# A minibinder against DinB, side chain by side chain

Our target was the damage-inducible protein DinB, from the Terrabacteria group. The site combined charged and aromatic side chains on its helices with several neighbouring loops.

Here is the target sequence: MLTTDKLFRHMAWANQQLILGLRQLPDAALSAFVANEQWTVAEILRHIVSAADWYGHRLTGKPETEFSAPRAMQDLTQYLDMAARFDEELRLAAQAPDAMLEHLNAGRPEVWARSTILSQAIHHATEHRAQLVSALEAKGFNGINLDDLDLWAFAKISGS

And here is the starting minibinder, 89 residues long: QEPLTYGSLLQALREADERGASAEELKRTLVRVIGARNPDKIDDAIVLGEEFKPLLERAQRERADRSEDERRDRRRALISRLVDRVMPR

Backbone model:
Amino acid sequence: MLTTDKLFRHMAWANQQLILGLRQLPDAALSAFVANEQWTVAEILRHIVSAADWYGHRLTGKPETEFSAPRAMQDLTQYLDMAARFDEELRLAAQAPDAMLEHLNAGRPEVWARSTILSQAIHHATEHRAQLVSALEAKGFNGINLDDLDLWAFAKISGS
Amino acid sequence: QEPLTYGSLLQALREADERGASAEELKRTLVRVIGARNPDKIDDAIVLGEEFKPLLERAQRERADRSEDERRDRRRALISRLVDRVMPR
Repeated sequence: MLTTDKLFRHMAWANQQLILGLRQLPDAALSAFVANEQWTVAEILRHIVSAADWYGHRLTGKPETEFSAPRAMQDLTQYLDMAARFDEELRLAAQAPDAMLEHLNAGRPEVWARSTILSQAIHHATEHRAQLVSALEAKGFNGINLDDLDLWAFAKISGS
Repeated sequence: QEPLTYGSLLQALREADERGASAEELKRTLVRVIGARNPDKIDDAIVLGEEFKPLLERAQRERADRSEDERRDRRRALISRLVDRVMPR
């Protein structure tokens, strides 16, 4: 039977590889963008990690963590730790049975299945990792390859 | 006219913040931009703008132990979080 565990382990690993790869680039890479100068590599990374935290909050009620977009590559040490924690919380949350959850967003009820939120977390991180790498490439920072972050790459290092 | 995107909304709010907009003016900017491009989100924008208003007001106040760069980063982080909540993609 296929379980979700491999998908969340891949997501956590891919996010770690992305952040580690970013740390090897000059600080200027954090300001790269494709079309909108506010949608920088730094902001996209913040968005990936913040979304995982938000989905975890919706699934478990845990408090959200406040943090800013990175200003320099040395800030990515904190991002490695946060991404690992938030992604692991999602992996553990995925082990519970599916259910419909009500969450109050600014006093308004939203009702979604746990499986919808958990699936969105995987797709959201995947889409934004691609967006981030595209921003790097648009400004000539070519140190990260999406093919090194996919499930084929993960299978080789995990033995399956 | 111009489609509403995450980046265009983020830019509108950040520009207003850089011009010294109050938290109430930031809320009104959010509601105006959403209403012009995505009117089915107007109620979300009003509620979320009101929720974030006290957080933005607190972040806008100067603290003796914080630099201007740190205060600016906090305002930008709150604005980004507000945009995340309005446009969750």

The binder's helix 1 lay against the target loop from Asn36 to Trp39, helix 3 met the target's Ala106 and Arg108, and helix 4 ran past the target's Glu43, Arg46 and His47. Every structure and binding effect you will meet was predicted by computation, with nothing measured at the bench.

## The charged side chains of helices 1 and 4

We began on helix 4 with D73H/R85L. Asp73 had a salt bridge to the target's Arg71, and Arg85 rested against the target's Trp54. Carrying both mutations, the binder was predicted to bind about like the starting design, which remained the current lead. His73 lay against the target's Ser68 and Arg71, while Leu85 only grazed its Asn105. The binder's Glu70 took over the bridge to Arg71, which may have offset the losses.

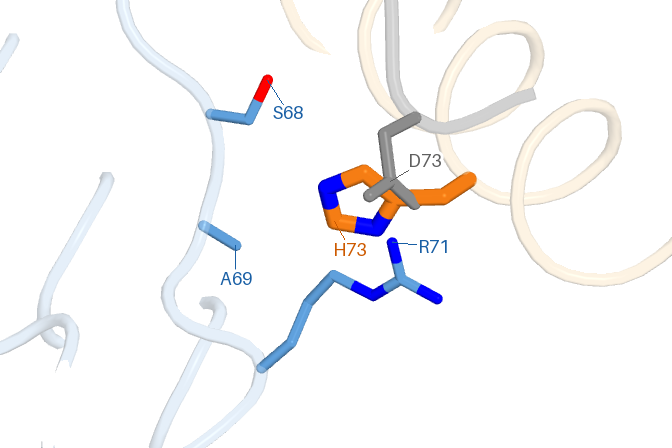
D73H, with the old side chain in gray, the new one in orange, and the target's Ser68, Ala69 and Arg71 in blue. Throughout, dashed lines are the polar contacts of just the one model drawn; a bond that most other predictions lack is treated as absent in the text.

Next came R14N/V47L. On helix 1, Arg14 had hydrogen-bonded to the target's Gln38 and paired with its Glu43; on helix 3, Val47 had touched its Ala106. As for binding, the prediction was essentially unchanged, and the lead stayed. Asn14 kept the bond to Gln38, and Leu47 leaned on the target's Arg108. The salt bridge to Glu43 therefore seemed dispensable here.

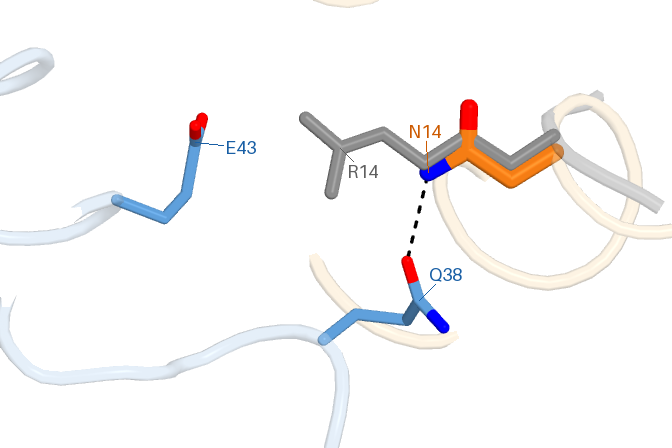
R14N beside the target's Gln38 and Glu43.

L10M/D84Y replaced Leu10, which sat against the target's Gln38 and Glu43, and Asp84, which had a salt bridge to its Arg46 and a hydrogen bond to its His47. This variant roughly matched the current lead in predicted binding and was not kept. Met10 held the same contacts. Tyr84 packed against the target's His47 and Trp54 and hydrogen-bonded to its Tyr55, plausibly compensating for the lost charge pair.

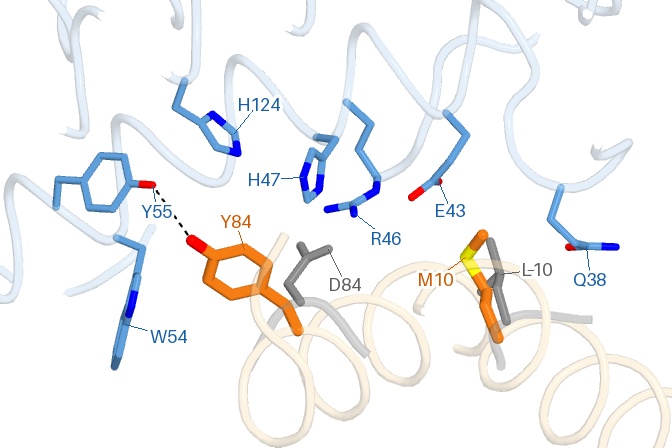
L10M/D84Y among the target's Gln38, Glu43, Arg46, His47, Trp54 and Tyr55.

R14L/R81Q removed two arginines: Arg14, partner to the target's Gln38 and Glu43, and Arg81, which bridged from helix 4 to its Glu64. Carrying these, the binder was predicted to bind worse than the current lead, and it could not be placed reliably. Unlike asparagine, leucine has no side chain group to hydrogen-bond with Gln38, which may have mattered, although the charge lost at position 81 could also have contributed.

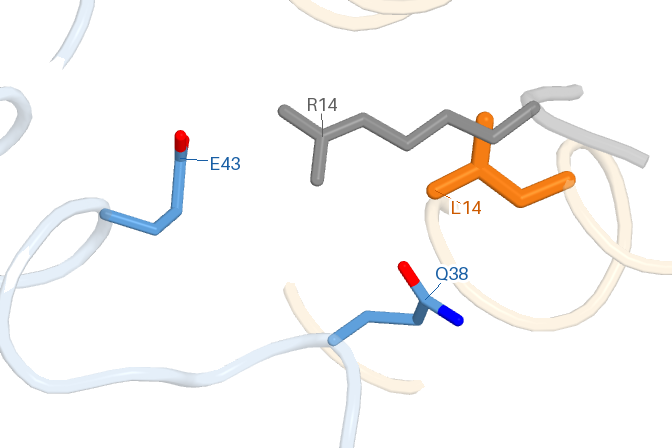
R14L near the target's Gln38 and Glu43.

## Helix 1, the aspartates and the scaffold

Then we had Y6Q/S8T, early in helix 1. Tyr6 had packed against the target's Trp39 and His47 and hydrogen-bonded to its Arg46, while Ser8 just brushed its Asn36. For this pair, the computed binding was far tighter, and the variant became the current lead. Gln6 kept only the Trp39 contact, Thr8 still brushed Asn36, and the binder's Gln11 gained a hydrogen bond to Asn36. Perhaps a slimmer residue at position 6 let the helix settle against the loop, but neither mutation was tested alone.

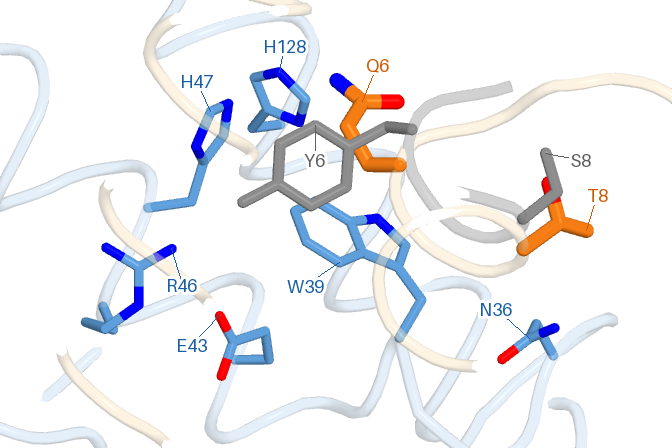
Y6Q/S8T with the target's Asn36, Trp39, Arg46 and His47.

On that background came G7A/Q11R. Gly7 had a backbone hydrogen bond to the target's Asn36, and Gln11 bonded to the same residue while lying against the target's Gln38. The binder with these mutations fell far short of the current lead in predicted binding. No dependable arrangement emerged, so I can only suggest that larger side chains crowded a closely fitting loop.

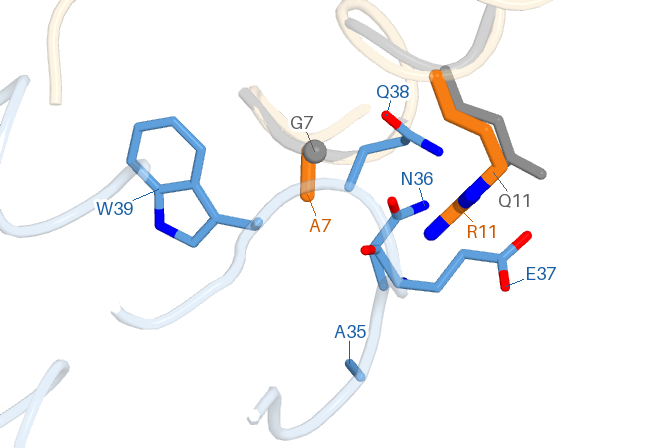
G7A/Q11R laid onto the earlier design's pose, beside target residues Ala35 through Trp39.

D43Y/D84N neutralized two binder aspartates. Asp43, on helix 3, had paired with the target's Arg108, and Asp84 with its Arg46 and His47. Carrying both, the binder was expected to bind far worse than the current lead, and its position was uncertain. Lost salt bridges were a plausible cause. Tyrosine had been tolerated at position 84, but it brought packing that asparagine probably could not supply.

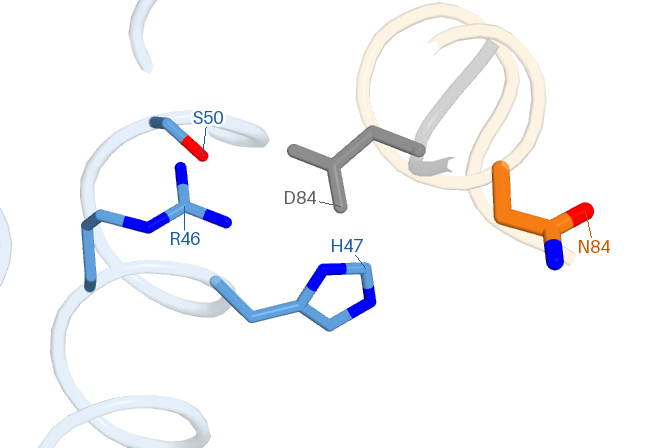
D84N next to the target's Arg46, His47 and Ser50.

I34A/D65G changed Ile34 in the binder's helix 2 and Asp65 in one of its loops, neither in steady contact with the target. Here the modelled binding was far tighter, and this variant became the current lead, with Y6Q/S8T retained. Ala34 and Gly65 made no lasting contact either, so the interface did not explain the gain. A smaller side chain and a more flexible loop might have adjusted how the helices sat together.

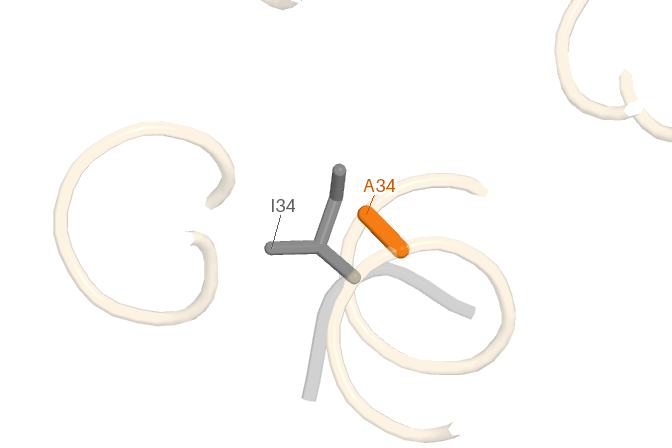
I34A, with no target residue close enough to be drawn.

T8E/D69E altered two glancing contacts, Thr8 with the target's Asn36 and Asp69, on helix 4, with its Arg71. The binder with these glutamates greatly underperformed the current lead in the predictions. It shifted on the target: Glu8 had no steady partner, and Glu69 hydrogen-bonded to the target's Tyr55 and Gln120. Those new bonds apparently belonged to a less favorable arrangement.

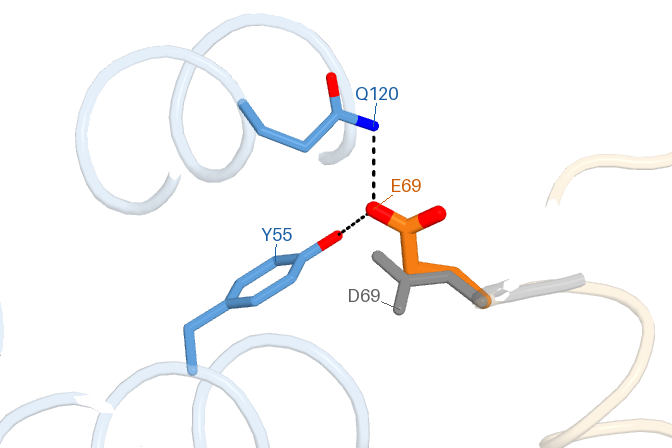
D69E with the target's Tyr55 and Gln120, the old binder laid onto the new pose.

## Helix 4 and the helix 3 patch

V47W/S80Y put aromatic rings in place of Val47, which touched the target's Ala106, and Ser80, which hydrogen-bonded from helix 4 to its Glu43 and lay against its Arg46. Carrying them, the binder was predicted to bind far worse than the current lead. Trp47 covered the target's Ala106 and Gly107, and Tyr80 bonded to the backbone of its Gln38. Meanwhile the binder's Leu10 and Arg14 lost hold of Glu43, and Gln11 lost its bond to the target's Asn36, suggesting that the added bulk disturbed helix 1.

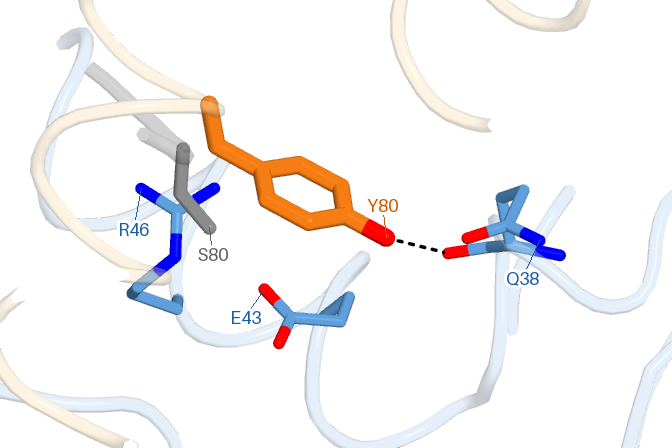
S80Y among the target's Gln38, Glu43 and Arg46.

T8H/S80L revisited Thr8, at the edge of the target's Asn36, and Ser80, beside its Glu43 and Arg46. For this variant, computed binding was far looser than the lead's, with no trustworthy placement. Leucine, like tyrosine, may have been too large for the serine's spot, though His8 could have shared the blame.

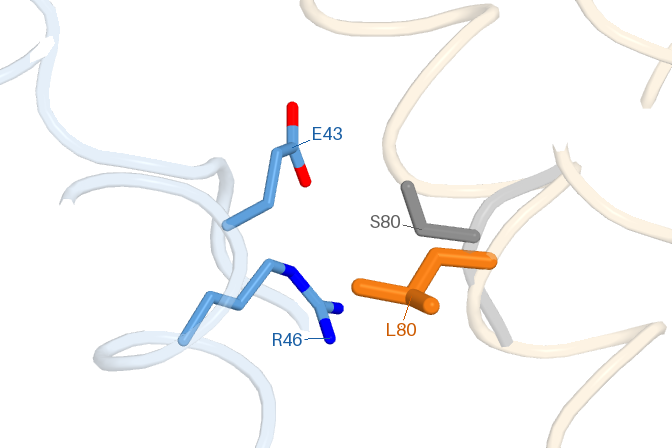
S80L beside the target's Glu43 and Arg46.

In L48Y/R85K, the outgoing Leu48 had rested on the target's Ala106, and Arg85 on its Trp54, by now with a salt bridge to its Glu64. The binder with this pair trailed the current lead by a wide predicted margin. Tyr48 added hydrogen bonds to the target's Asn105 and the Ala106 backbone, while Lys85 kept the bridge but left Trp54. Since R85L had also left Trp54 without evident cost, the contacts gave no clear explanation.

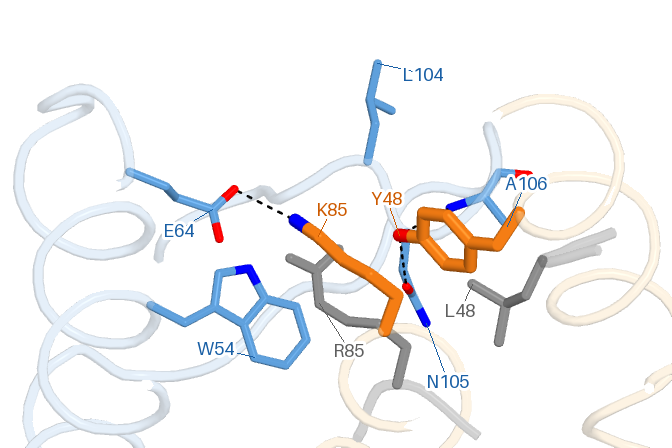
L48Y/R85K with the target's Trp54, Glu64, Asn105 and Ala106.

R14H/L48W again changed Arg14, bound to the target's Gln38 and Glu43, and Leu48, against its Ala106. Carrying these mutations, the binder was expected to bind much like the current lead, which stayed in place. His14 preserved the hydrogen bond to Gln38, as asparagine had, and Trp48 spread over the target's Asn105 and Ala106. Position 48 seemed to have room for a large ring.

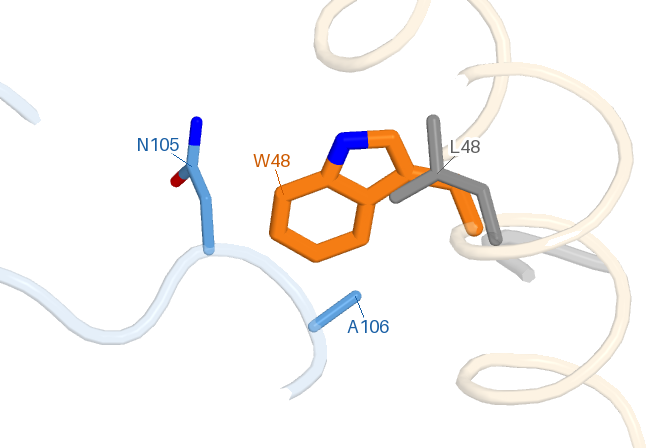
L48W against the target's Asn105 and Ala106.

E2D/A77L shortened Glu2, a loop residue with no steady target partner, and enlarged Ala77, which skimmed the target's Phe67 and Ser68 from helix 4. In this case, modelled binding was far looser than the lead's, and no convincing complex formed. Leucine may not have fitted where the helix passed that loop, although the mutations were not separated.

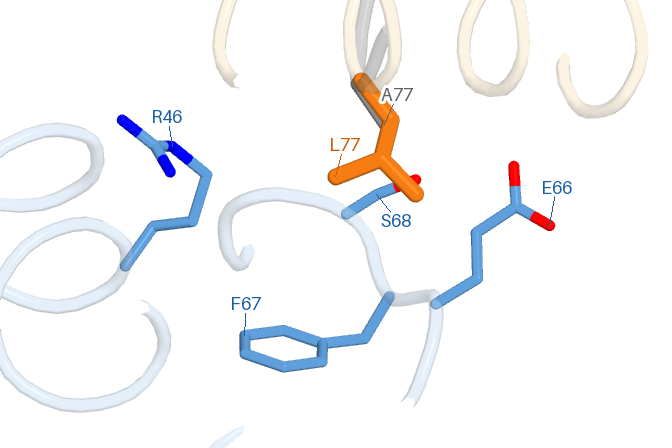
A77L laid onto the earlier design's pose, near the target's Arg46, Glu66, Phe67 and Ser68.

D69L/D84A replaced Asp69, in light contact with the target's Arg71, and Asp84, the partner of its Arg46 and His47. The binder with both mutations was predicted to underperform the current lead severely, and its placement was unresolved. Like asparagine, alanine at position 84 would have given up the salt bridge with little in return, and the charge lost at position 69 may have added to the cost.

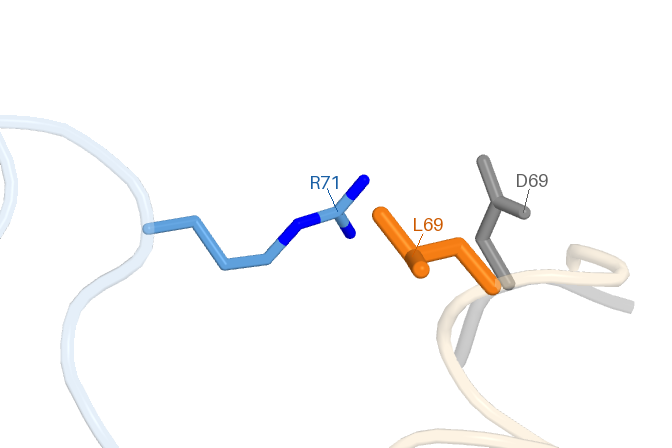
D69L laid onto the earlier design's pose, beside the target's Arg71.

## Where helices 1 and 3 meet the target's loops

G7R/L48F changed Gly7, which in this lead lightly touched the target's Asn36, Gln38 and Trp39, and Leu48, on its Ala106. Carrying the pair, the binder had far worse computed binding than the current lead, with no reliable pose. Because position 48 had accepted tryptophan, and the Ala7 variant had also suffered, I suspected crowding by Arg7.

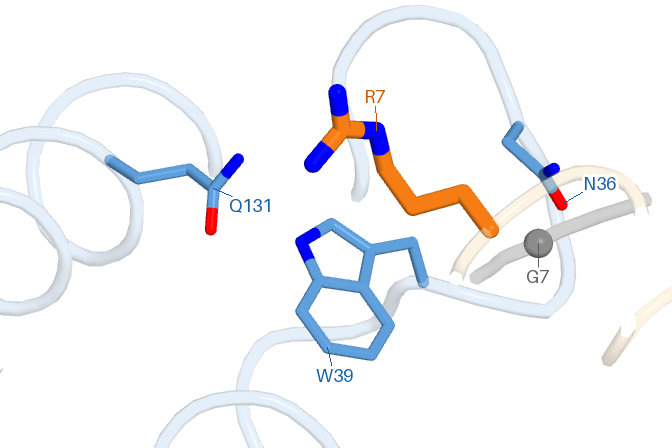
G7R with the target's Asn36, Trp39 and Gln131.

Q6F/Q11L made two helix 1 glutamines hydrophobic. Gln6 had lain against the target's Trp39, and Gln11 against its Gln38, with a hydrogen bond to its Asn36. As for binding, the prediction was far looser than for the current lead. Both replacements kept their packing partners, but the bond to Asn36 vanished and the binder's Leu10 came off Trp39. The loop appeared to prefer polar neighbours, consistent with the earlier gain when Tyr6 was replaced.

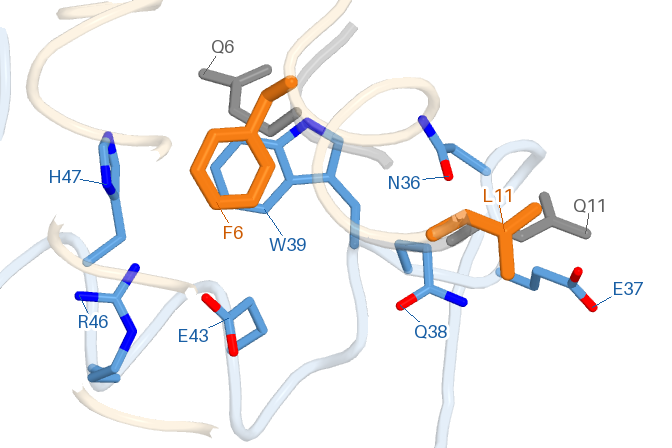
Q6F/Q11L beside the target's Asn36, Gln38, Trp39 and His47.

E2Q/D44Y changed Glu2, still without a steady contact, and Asp44, which bridged from helix 3 to the target's Arg108. The binder with these mutations fell far behind the current lead in predicted binding. Its pose moved, Tyr44 found no stable partner, and Leu48 left the target's Ala106. The salt bridge had probably helped to position helix 3.

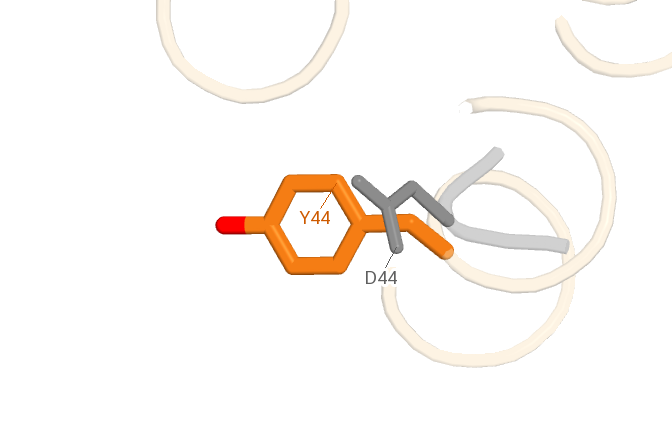
D44Y with the old binder laid onto the new pose and no target residue close enough to be drawn.

## The interface as a whole

The best design overall carried Y6Q/S8T/I34A/D65G. It was predicted to bind far better than the start, with a confidently modelled interface.

Here is its sequence: QEPLTQGTLLQALREADERGASAEELKRTLVRVAGARNPDKIDDAIVLGEEFKPLLERAQRERAGRSEDERRDRRRALISRLVDRVMPR

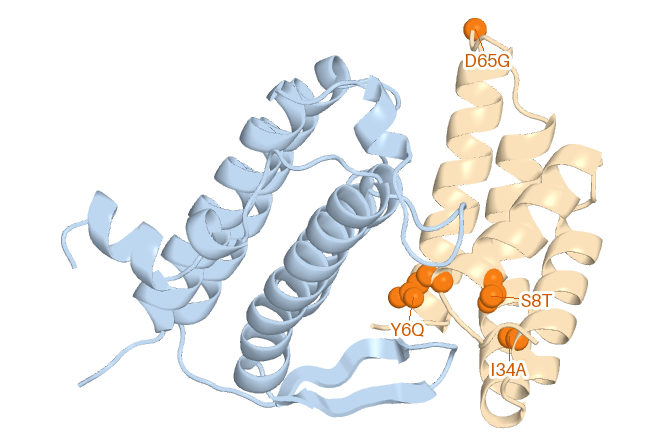
The final complex, with the target in pale blue, the binder in pale orange and the side chains that differ from the start as orange spheres.

So what did DinB want from a binder? Mutations always came in pairs, so each preference was an inference. On helix 1, the predictions favored glutamine at position 6 against the target's Trp39, glycine at 7, and threonine at 8. They accepted leucine or methionine at 10, and favored glutamine at 11 to bond with the target's Asn36, plus a hydrogen-bonding residue at 14 for its Gln38.

On helix 3, they favored aspartate facing the target's Arg108, with hydrophobic residues at 47 and 48 beside its Ala106. On helix 4, they favored small side chains at 77 and 80, and aspartate at 84 for the target's Arg46 and His47, or a tyrosine that packed there instead. The binder's Asp73, Arg85 and Arg89 completed the interface, pairing with the target's Arg71, Glu64 and Glu127, respectively. Away from the site, Ala34 and Gly65 were favored together.

The predictions argued against bulk at positions 7, 77 and 80, against making the helix 1 glutamines hydrophobic, and against removing the aspartates at 44 and 84 without compensation. Extra contacts alone were a poor guide, since several variants gained hydrogen bonds and were still predicted to bind far worse.